User: The surface this minibinder covers is a patch of helices, loops and strands on YecD, a bacterial isochorismatase family protein. How does the binder sit there?

Target sequence: MSDMNNVRSPGLLGATQTTLFVIDIQERMLPHIHRGDDVVARCGMLVTGAKMLGIPVIATEQYPQGLGATVPALRELLPAELPSKKRFSAAAASGLLPVGERDDGRDRVLLCGIETHVCVLQTAFDLVSLGYRVGVAADAVSSRRDFDHDLALQRMRDSGIDLVSSEGALFEWCETAEHPAFKQISALVKEN

Starting binder: MEEYAREVLQAIKDAKRDGNDMHTAFQAFARRAWREAGDDEELKAQLQILFVEARAVIGRLRQ

Predicted starting complex, target first:
């Protein structure tokens, strides 16, 4: 049996190298966010798919005493208690180690959440400074205004941060229709 | 620190020239340099700046 079909770009996302990081999807913030319901749906799809694929999921909350808890749709998918912060960057609250201190090969992070130009952007830059290859699921982030969102994505892309779609990320992680979870991933994507 | 900056930029350029992934070359460098810094907190702070700058170079070269 030949293994010669196994060329794969290291640029593509891998399930064994990625942590999914959901940033600050909170009840009192969402009503003010452009496309807030879509962002919640995209984040839910990413979290569900990550779990099917054995990908660690972490999440944070910004000042939950004032901004409320993570929305119910995601709360059911996430631990009951989440790290909280008052800094906009979620890097310290995440517990993610600098890449040089890890032994598990998980040197990539995919970000989703709100706001694109505040907590997402600042977390992305901090994680880059810790050695990670950072990606953002561009359809799973948003801000109050499209201008800030679009400018933040542009700045991040110019700084070597990958931009992907949430569906694209799921299929990159899944890699092949022969994956044991492929039917679940395919059904998940069709439902969303 | 100047030596690290020269080293990472050369690794990125070599990867691009050879058709290899520039981010993979950077990550190998970043892991090693961080471990070499050990308890030197000033050097770690300088490496964090370099890591952001090196990633930005990769972002521009992918244009």
């Amino acid at each position: 049996m030949s293994d010669m079909n196994n060329v794969r770009s290291p640029g593509l996302l891998g399930a064994t190298q990625t942590t999914l990081f959901v940033i600050d999807i909170q009840e009192r913030m969402l009503p003010h966010i452009h496309r807030g319901d879509d962002v919640v749906a995209r984040c839910g799809m990413l979290v569900t798919g990550a779990k099917m694929l054995g990908i660690p999921v972490i999440a944070t909350e910004q000042y939950p005493q004032g901004l409320g808890a993570t929305v119910p749709a995601l709360r059911e998918l996430l631990p009951a208690e989440l790290p909280s912060k008052k800094r906009f960057s979620a890097a310290a609250a995440s517990g993610l180690l600098p890449v040089g201190e890890r032994d598990d090969g998980r040197d990539r992070v995919l970000l989703c959440g709100i706001e694109t130009h505040v907590c997402v952007l600042q977390t992305a830059f901090d994680l880059v400074s810790l050695g990670y290859r950072v990606g953002v699921a561009a359809d799973a982030v948003s801000s109050r205004r499209d201008f800030d969102h679009d400018l933040a994505l542009q700045r991040m892309r110019d700084s070597g941060i990958d931009l992907v779609s949430s569906e694209g990320a799921l299929f990159e992680w899944c890699e092949t229709a022969e994956h044991p979870a492929f039917k679940q991933i395919s059904a998940l994507v069709k439902e969303n | 620190m100047e030596e690290y900056a020269r080293e990472v930029l050369q690794a990125i350029k070599d990867a691009k020239r050879d058709g290899n992934d520039m981010h993979t070359a950077f990550q190998a460098f970043a892991r090693r340099a961080w471990r070499e810094a050990g308890d030197d907190e000033e050097l770690k702070a300088q490496l964090q700046i370099l890591f952001v700058e090196a990633r930005a170079v990769i972002g521009r070269l992918r244009q």

Reply: Its second helix lies against the target's Pro98 to Asp107 stretch, and its third crosses the area around Val128, Ser129 and Arg133. Every structure, gain, loss and tie here is a computational estimate, not a measurement. Each trial builds on the best design so far, the baseline.

User: Could Arg62Met give the binder a tighter predicted hold?

Reply: Yes, a tighter hold is predicted. Arg62, in the third helix, forms a salt bridge with the target's Asp162 but lies near its Arg133. Methionine makes no lasting contact, so relief from charge repulsion may outweigh the lost bridge. Met62 joins the baseline.

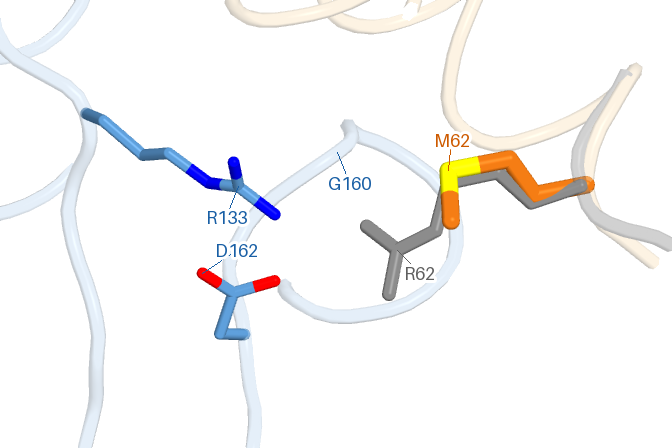
Arg62Met, with the old side chain gray, the new one orange, and target residues Arg133, Gly160 and Asp162 blue. In every panel, a dashed line is a polar contact in that particular model; only those that persist from model to model count as bonds in the text.

User: Were the binder to carry Gln48Arg, Phe51Tyr and Met62Gln, how would it fare?

Reply: Likely better than the baseline, and all three carry forward. Arg48 keeps glutamine's hydrogen bond to the target's Ser129 and also reaches Leu130, as does the binder's Tyr51. Position 62 stays unengaged. Covering that leucine may help, but no substitution can be credited alone.

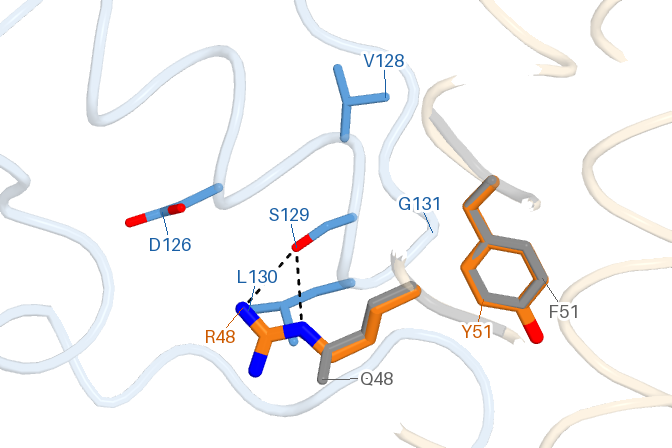
Gln48Arg and Phe51Tyr beside target residues Ser129, Leu130 and Gly131.

User: Is weaker binding predicted with Arg55Asp, Ala56Gln and Gly59Asn?

Reply: Yes, much weaker binding is predicted. Asp55 still meets the target's Val128 but loses arginine's hydrogen bonds to the Gly131 and Tyr132 backbone. Gln56 finds no stable partner, while Asn59 bonds to the target's Asp158 backbone. This trial cannot separate their effects.

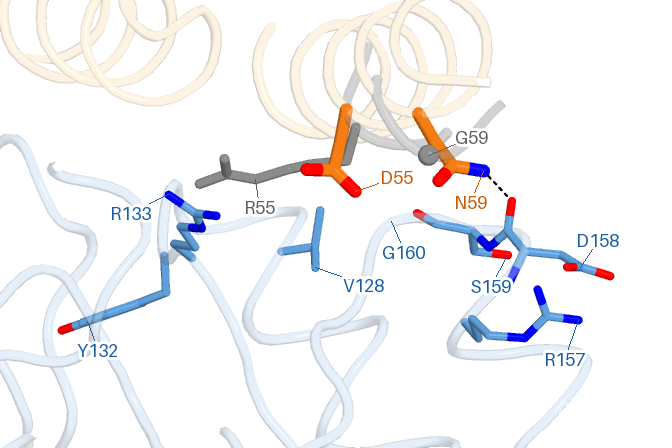
Arg55Asp and Gly59Asn with target residues Val128, Tyr132 and Asp158.

User: Could His23Arg tighten the modelled hold?

Reply: No, a far looser hold is predicted. His23, in the second helix, rests against the target's Arg133 and Gly160. An arginine there might repel Arg133, though the variant cannot be placed reliably enough to tell.

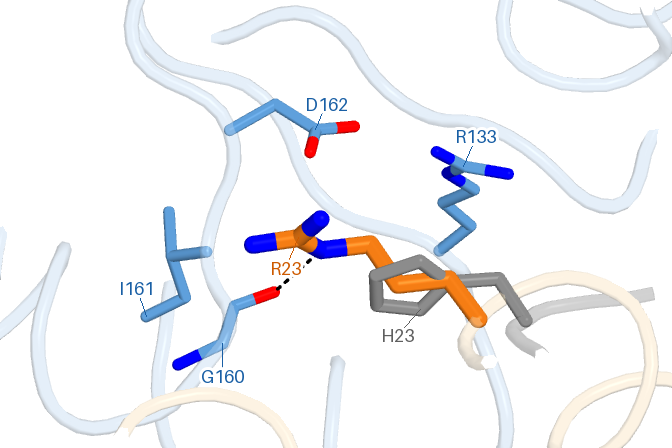
His23Arg near target residues Arg133, Gly160 and Asp162.

User: How would the binder fare with Gly59Asn alone?

Reply: Likely far worse than the baseline. Glycine only grazes the target, whereas asparagine hydrogen-bonds to the backbone of its Arg157 and Asp158. However, the binder's His23 loses the target's Gly160, and its Gln63 loses Asp158. A side chain here may force neighbors out of position.

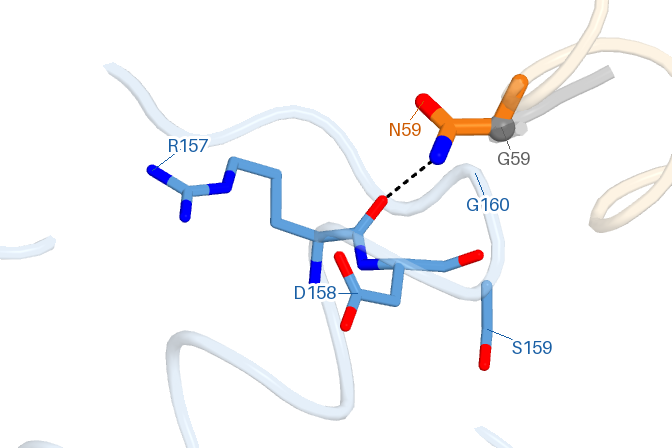
Gly59Asn beside target residues Arg157 through Gly160.

User: Are Asp21Leu, Arg31Trp and Arg55Lys expected to weaken binding?

Reply: Yes, much weaker binding is expected. In the baseline, the binder's loop residue Asp21 pairs with the target's Arg133, and both replaced arginines hydrogen-bond to target backbone. Losing those polar links could matter, but the variant's placement is too uncertain to show it.

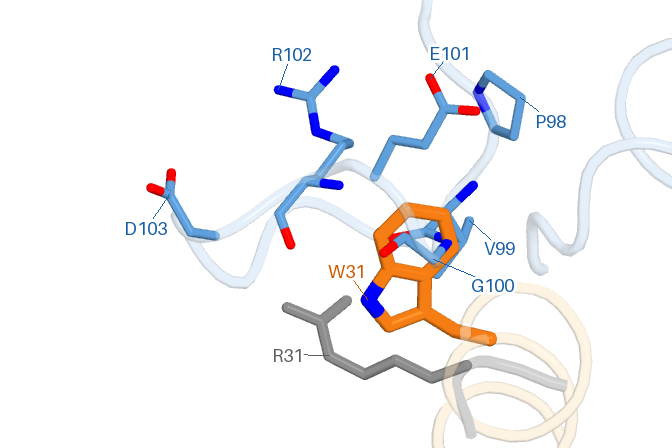
Arg31Trp, overlaid on the earlier design's pose, with target residues Pro98 through Asp103.

User: Could His23Asp, Trp34Tyr and Arg48Ser strengthen the computed grip?

Reply: No, the predicted grip is far looser. The binder's Trp34 spreads its broad ring over the target's Pro98, Gly100 and Glu101, hydrogen-bonding to the last. All three substitutions shrink contacting side chains, but no dependable arrangement emerges to identify a cause.

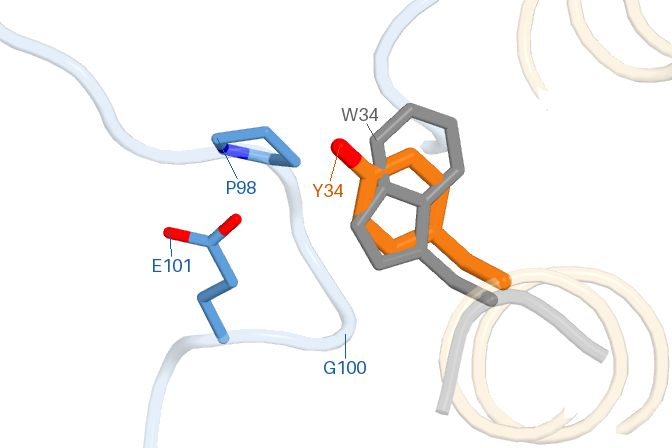
Trp34Tyr with target residues Pro98, Gly100 and Glu101.

User: With Phe26Leu, Arg48Ser and Ala56Arg, how would the binder compare?

Reply: Likely far worse. In the baseline, Phe26 skims the target's Gly131, Ala56 skims its Asp158 and Ser159, and Arg48 engages its Ser129 and Leu130. The variant has no trustworthy placement, so contacts leave the drop unexplained.

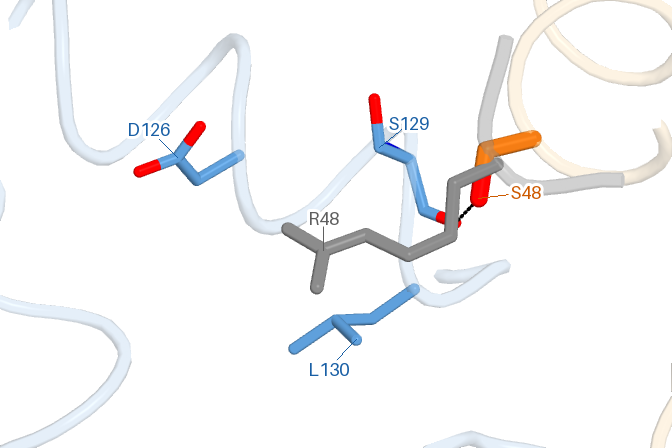
Arg48Ser near target residues Asp126, Ser129 and Leu130.

User: Would the Arg55Val variant be expected to bind less well?

Reply: No, better binding is predicted. Valine gives up arginine's backbone hydrogen bonds and its contact with the target's Arg133, fitting instead against Val128 and Gly160. The binder's Arg31 also gains a salt bridge to the target's Asp107. A compact nonpolar group may suit this spot better than a positive charge beside Arg133. Val55 enters the baseline.

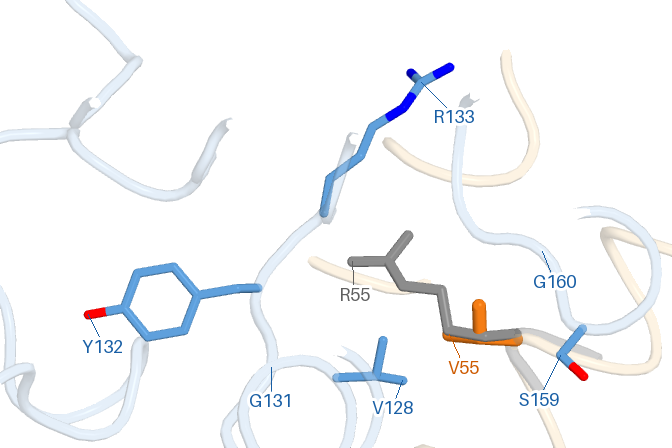
Arg55Val among target residues Val128, Arg133 and Gly160.

User: Could Arg31Met give a tighter modelled hold?

Reply: No, the predicted hold stays similar. Methionine keeps contact with the target's Gly100 but loses Val99 and the Asp107 salt bridge, suggesting that the bridge adds little overall. The baseline retains Arg31.

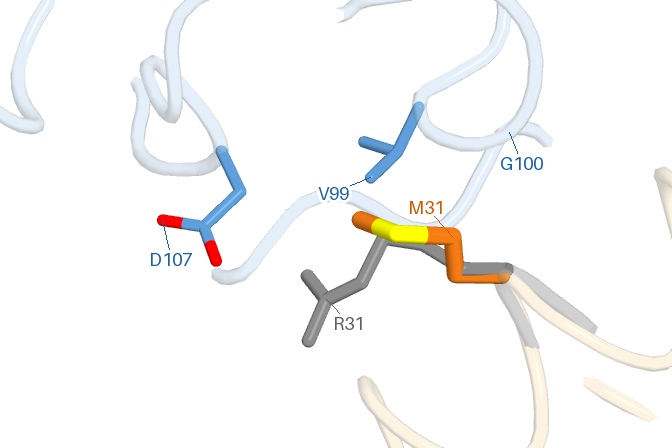
Arg31Met with target residues Val99, Gly100 and Asp107.

User: Were the binder to carry Arg48Thr, how would it do?

Reply: Likely worse than the baseline. Threonine still touches the target's Ser129, with a backbone hydrogen bond, but no longer meets Leu130, probably because it is too short.

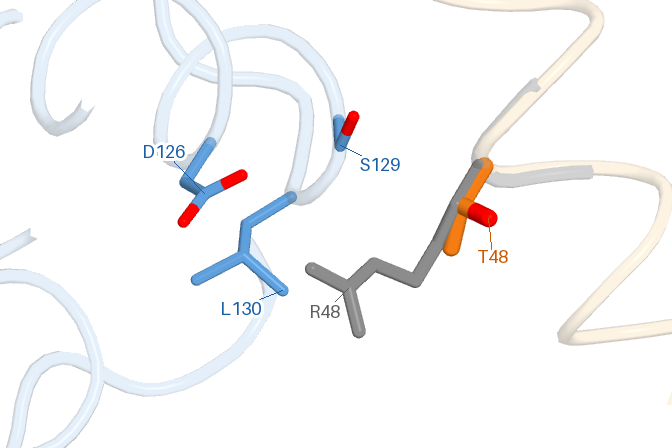
Arg48Thr beside target residues Asp126, Ser129 and Leu130.

User: Is weaker binding predicted for Ala56Ile?

Reply: No, comparable binding is expected. Isoleucine leans on the target's Ser159, which alanine only brushes, but a small polar residue may offer it little hydrophobic surface. The binder keeps Ala56.

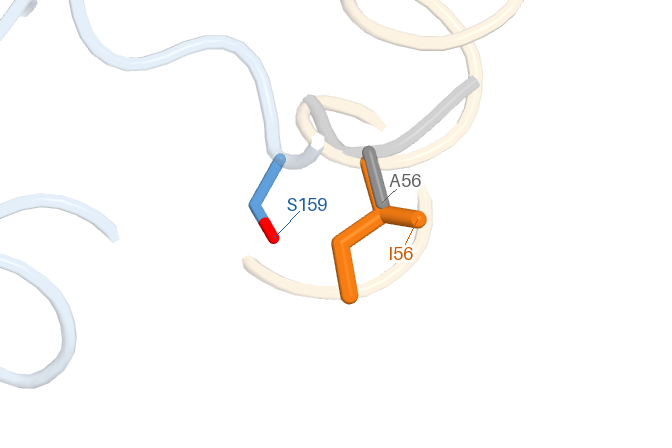
Ala56Ile next to target residue Ser159.

User: Could Arg48Ser by itself tighten the predicted hold?

Reply: No, the modelled hold is looser. Serine bonds to the target's Ser129 backbone but, like threonine, misses Leu130, again suggesting that reach matters. The binder's Arg35 also stops packing against the target's Gly100.

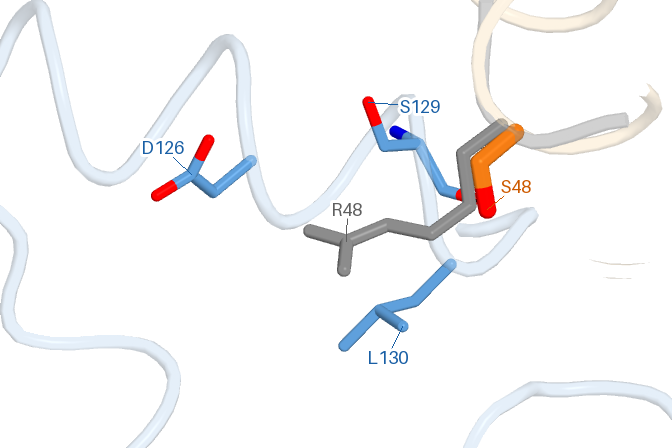
Arg48Ser with target residues Asp126, Ser129 and Leu130.

User: How would Arg35Glu, Val55Ile and Gly59Glu fare together?

Reply: Likely far worse than the baseline. Glu35 loses arginine's salt bridge to the target's Asp103 and its bonds to the Gly100 and Arg102 backbone. Ile55 keeps valine's partners, while Glu59 presses against the target's Arg157, Asp158 and Gly160. Charge reversal and crowding are both plausible causes.

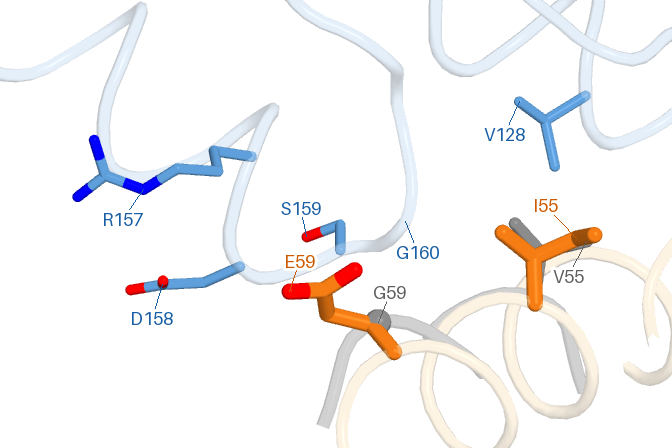
Val55Ile and Gly59Glu with target residues Val128 and Arg157 through Gly160.

User: Would poorer binding be expected with Trp34Asn, Val55His and Ala56Leu?

Reply: Yes, far poorer binding is predicted. Of tryptophan's target partners, Asn34 keeps only Gly100. His55 retains the target's Val128 but loses Gly160, and Leu56 meets its Ser159. Losing the large ring may hurt, though that change is not isolated.

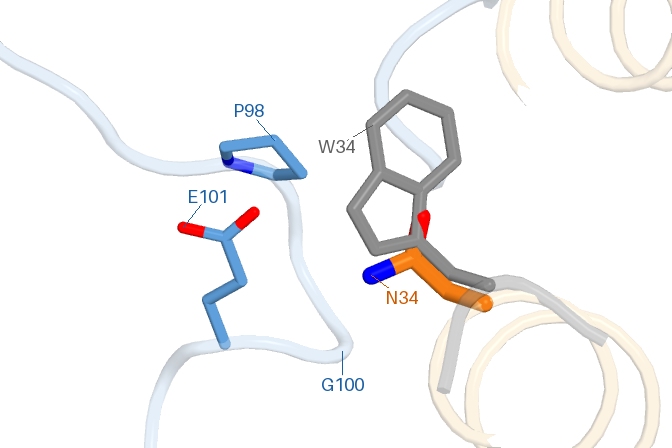
Trp34Asn near target residues Pro98, Gly100 and Glu101.

User: Which design is best overall?

Reply: The one carrying Gln48Arg, Phe51Tyr, Arg55Val and Arg62Gln, which is predicted to bind far better than the start.

Its sequence: MEEYAREVLQAIKDAKRDGNDMHTAFQAFARRAWREAGDDEELKAQLRILYVEAVAVIGRLQQ

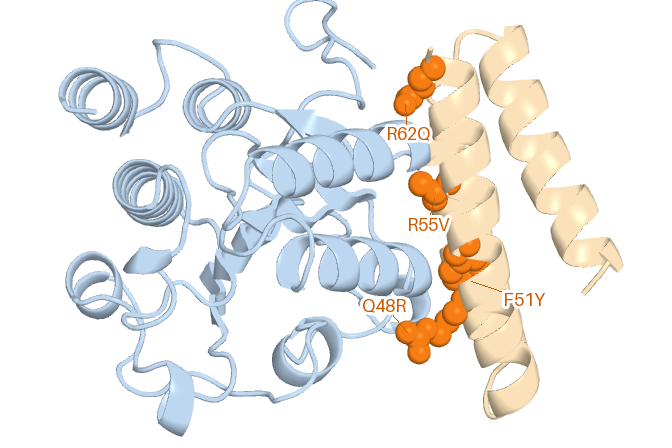
The final complex, with the target pale blue, the binder pale orange, and side chains that differ from the start as orange spheres.

User: What does this target want from a binder?

Reply: On the binder's third helix, the predictions favor a long side chain at 48 reaching the target's Ser129 and Leu130, a compact nonpolar one at 55 against its Val128 and Gly160, glycine at 59, and an uncharged residue at 62. The binder's aromatic Tyr51 and nonpolar Val52 fill out that patch.

The favored design also keeps Asp21 and His23 against the target's Arg133, and Gln27, Trp34 and Arg35 along its Pro98 to Asp107 stretch, though of these only His23 is tested alone. Binder positions 31 and 56 tolerate methionine and isoleucine, respectively. The predictions argue against positive charge near the target's Arg133, short side chains at 48, and added bulk at 59, even when it brings new hydrogen bonds.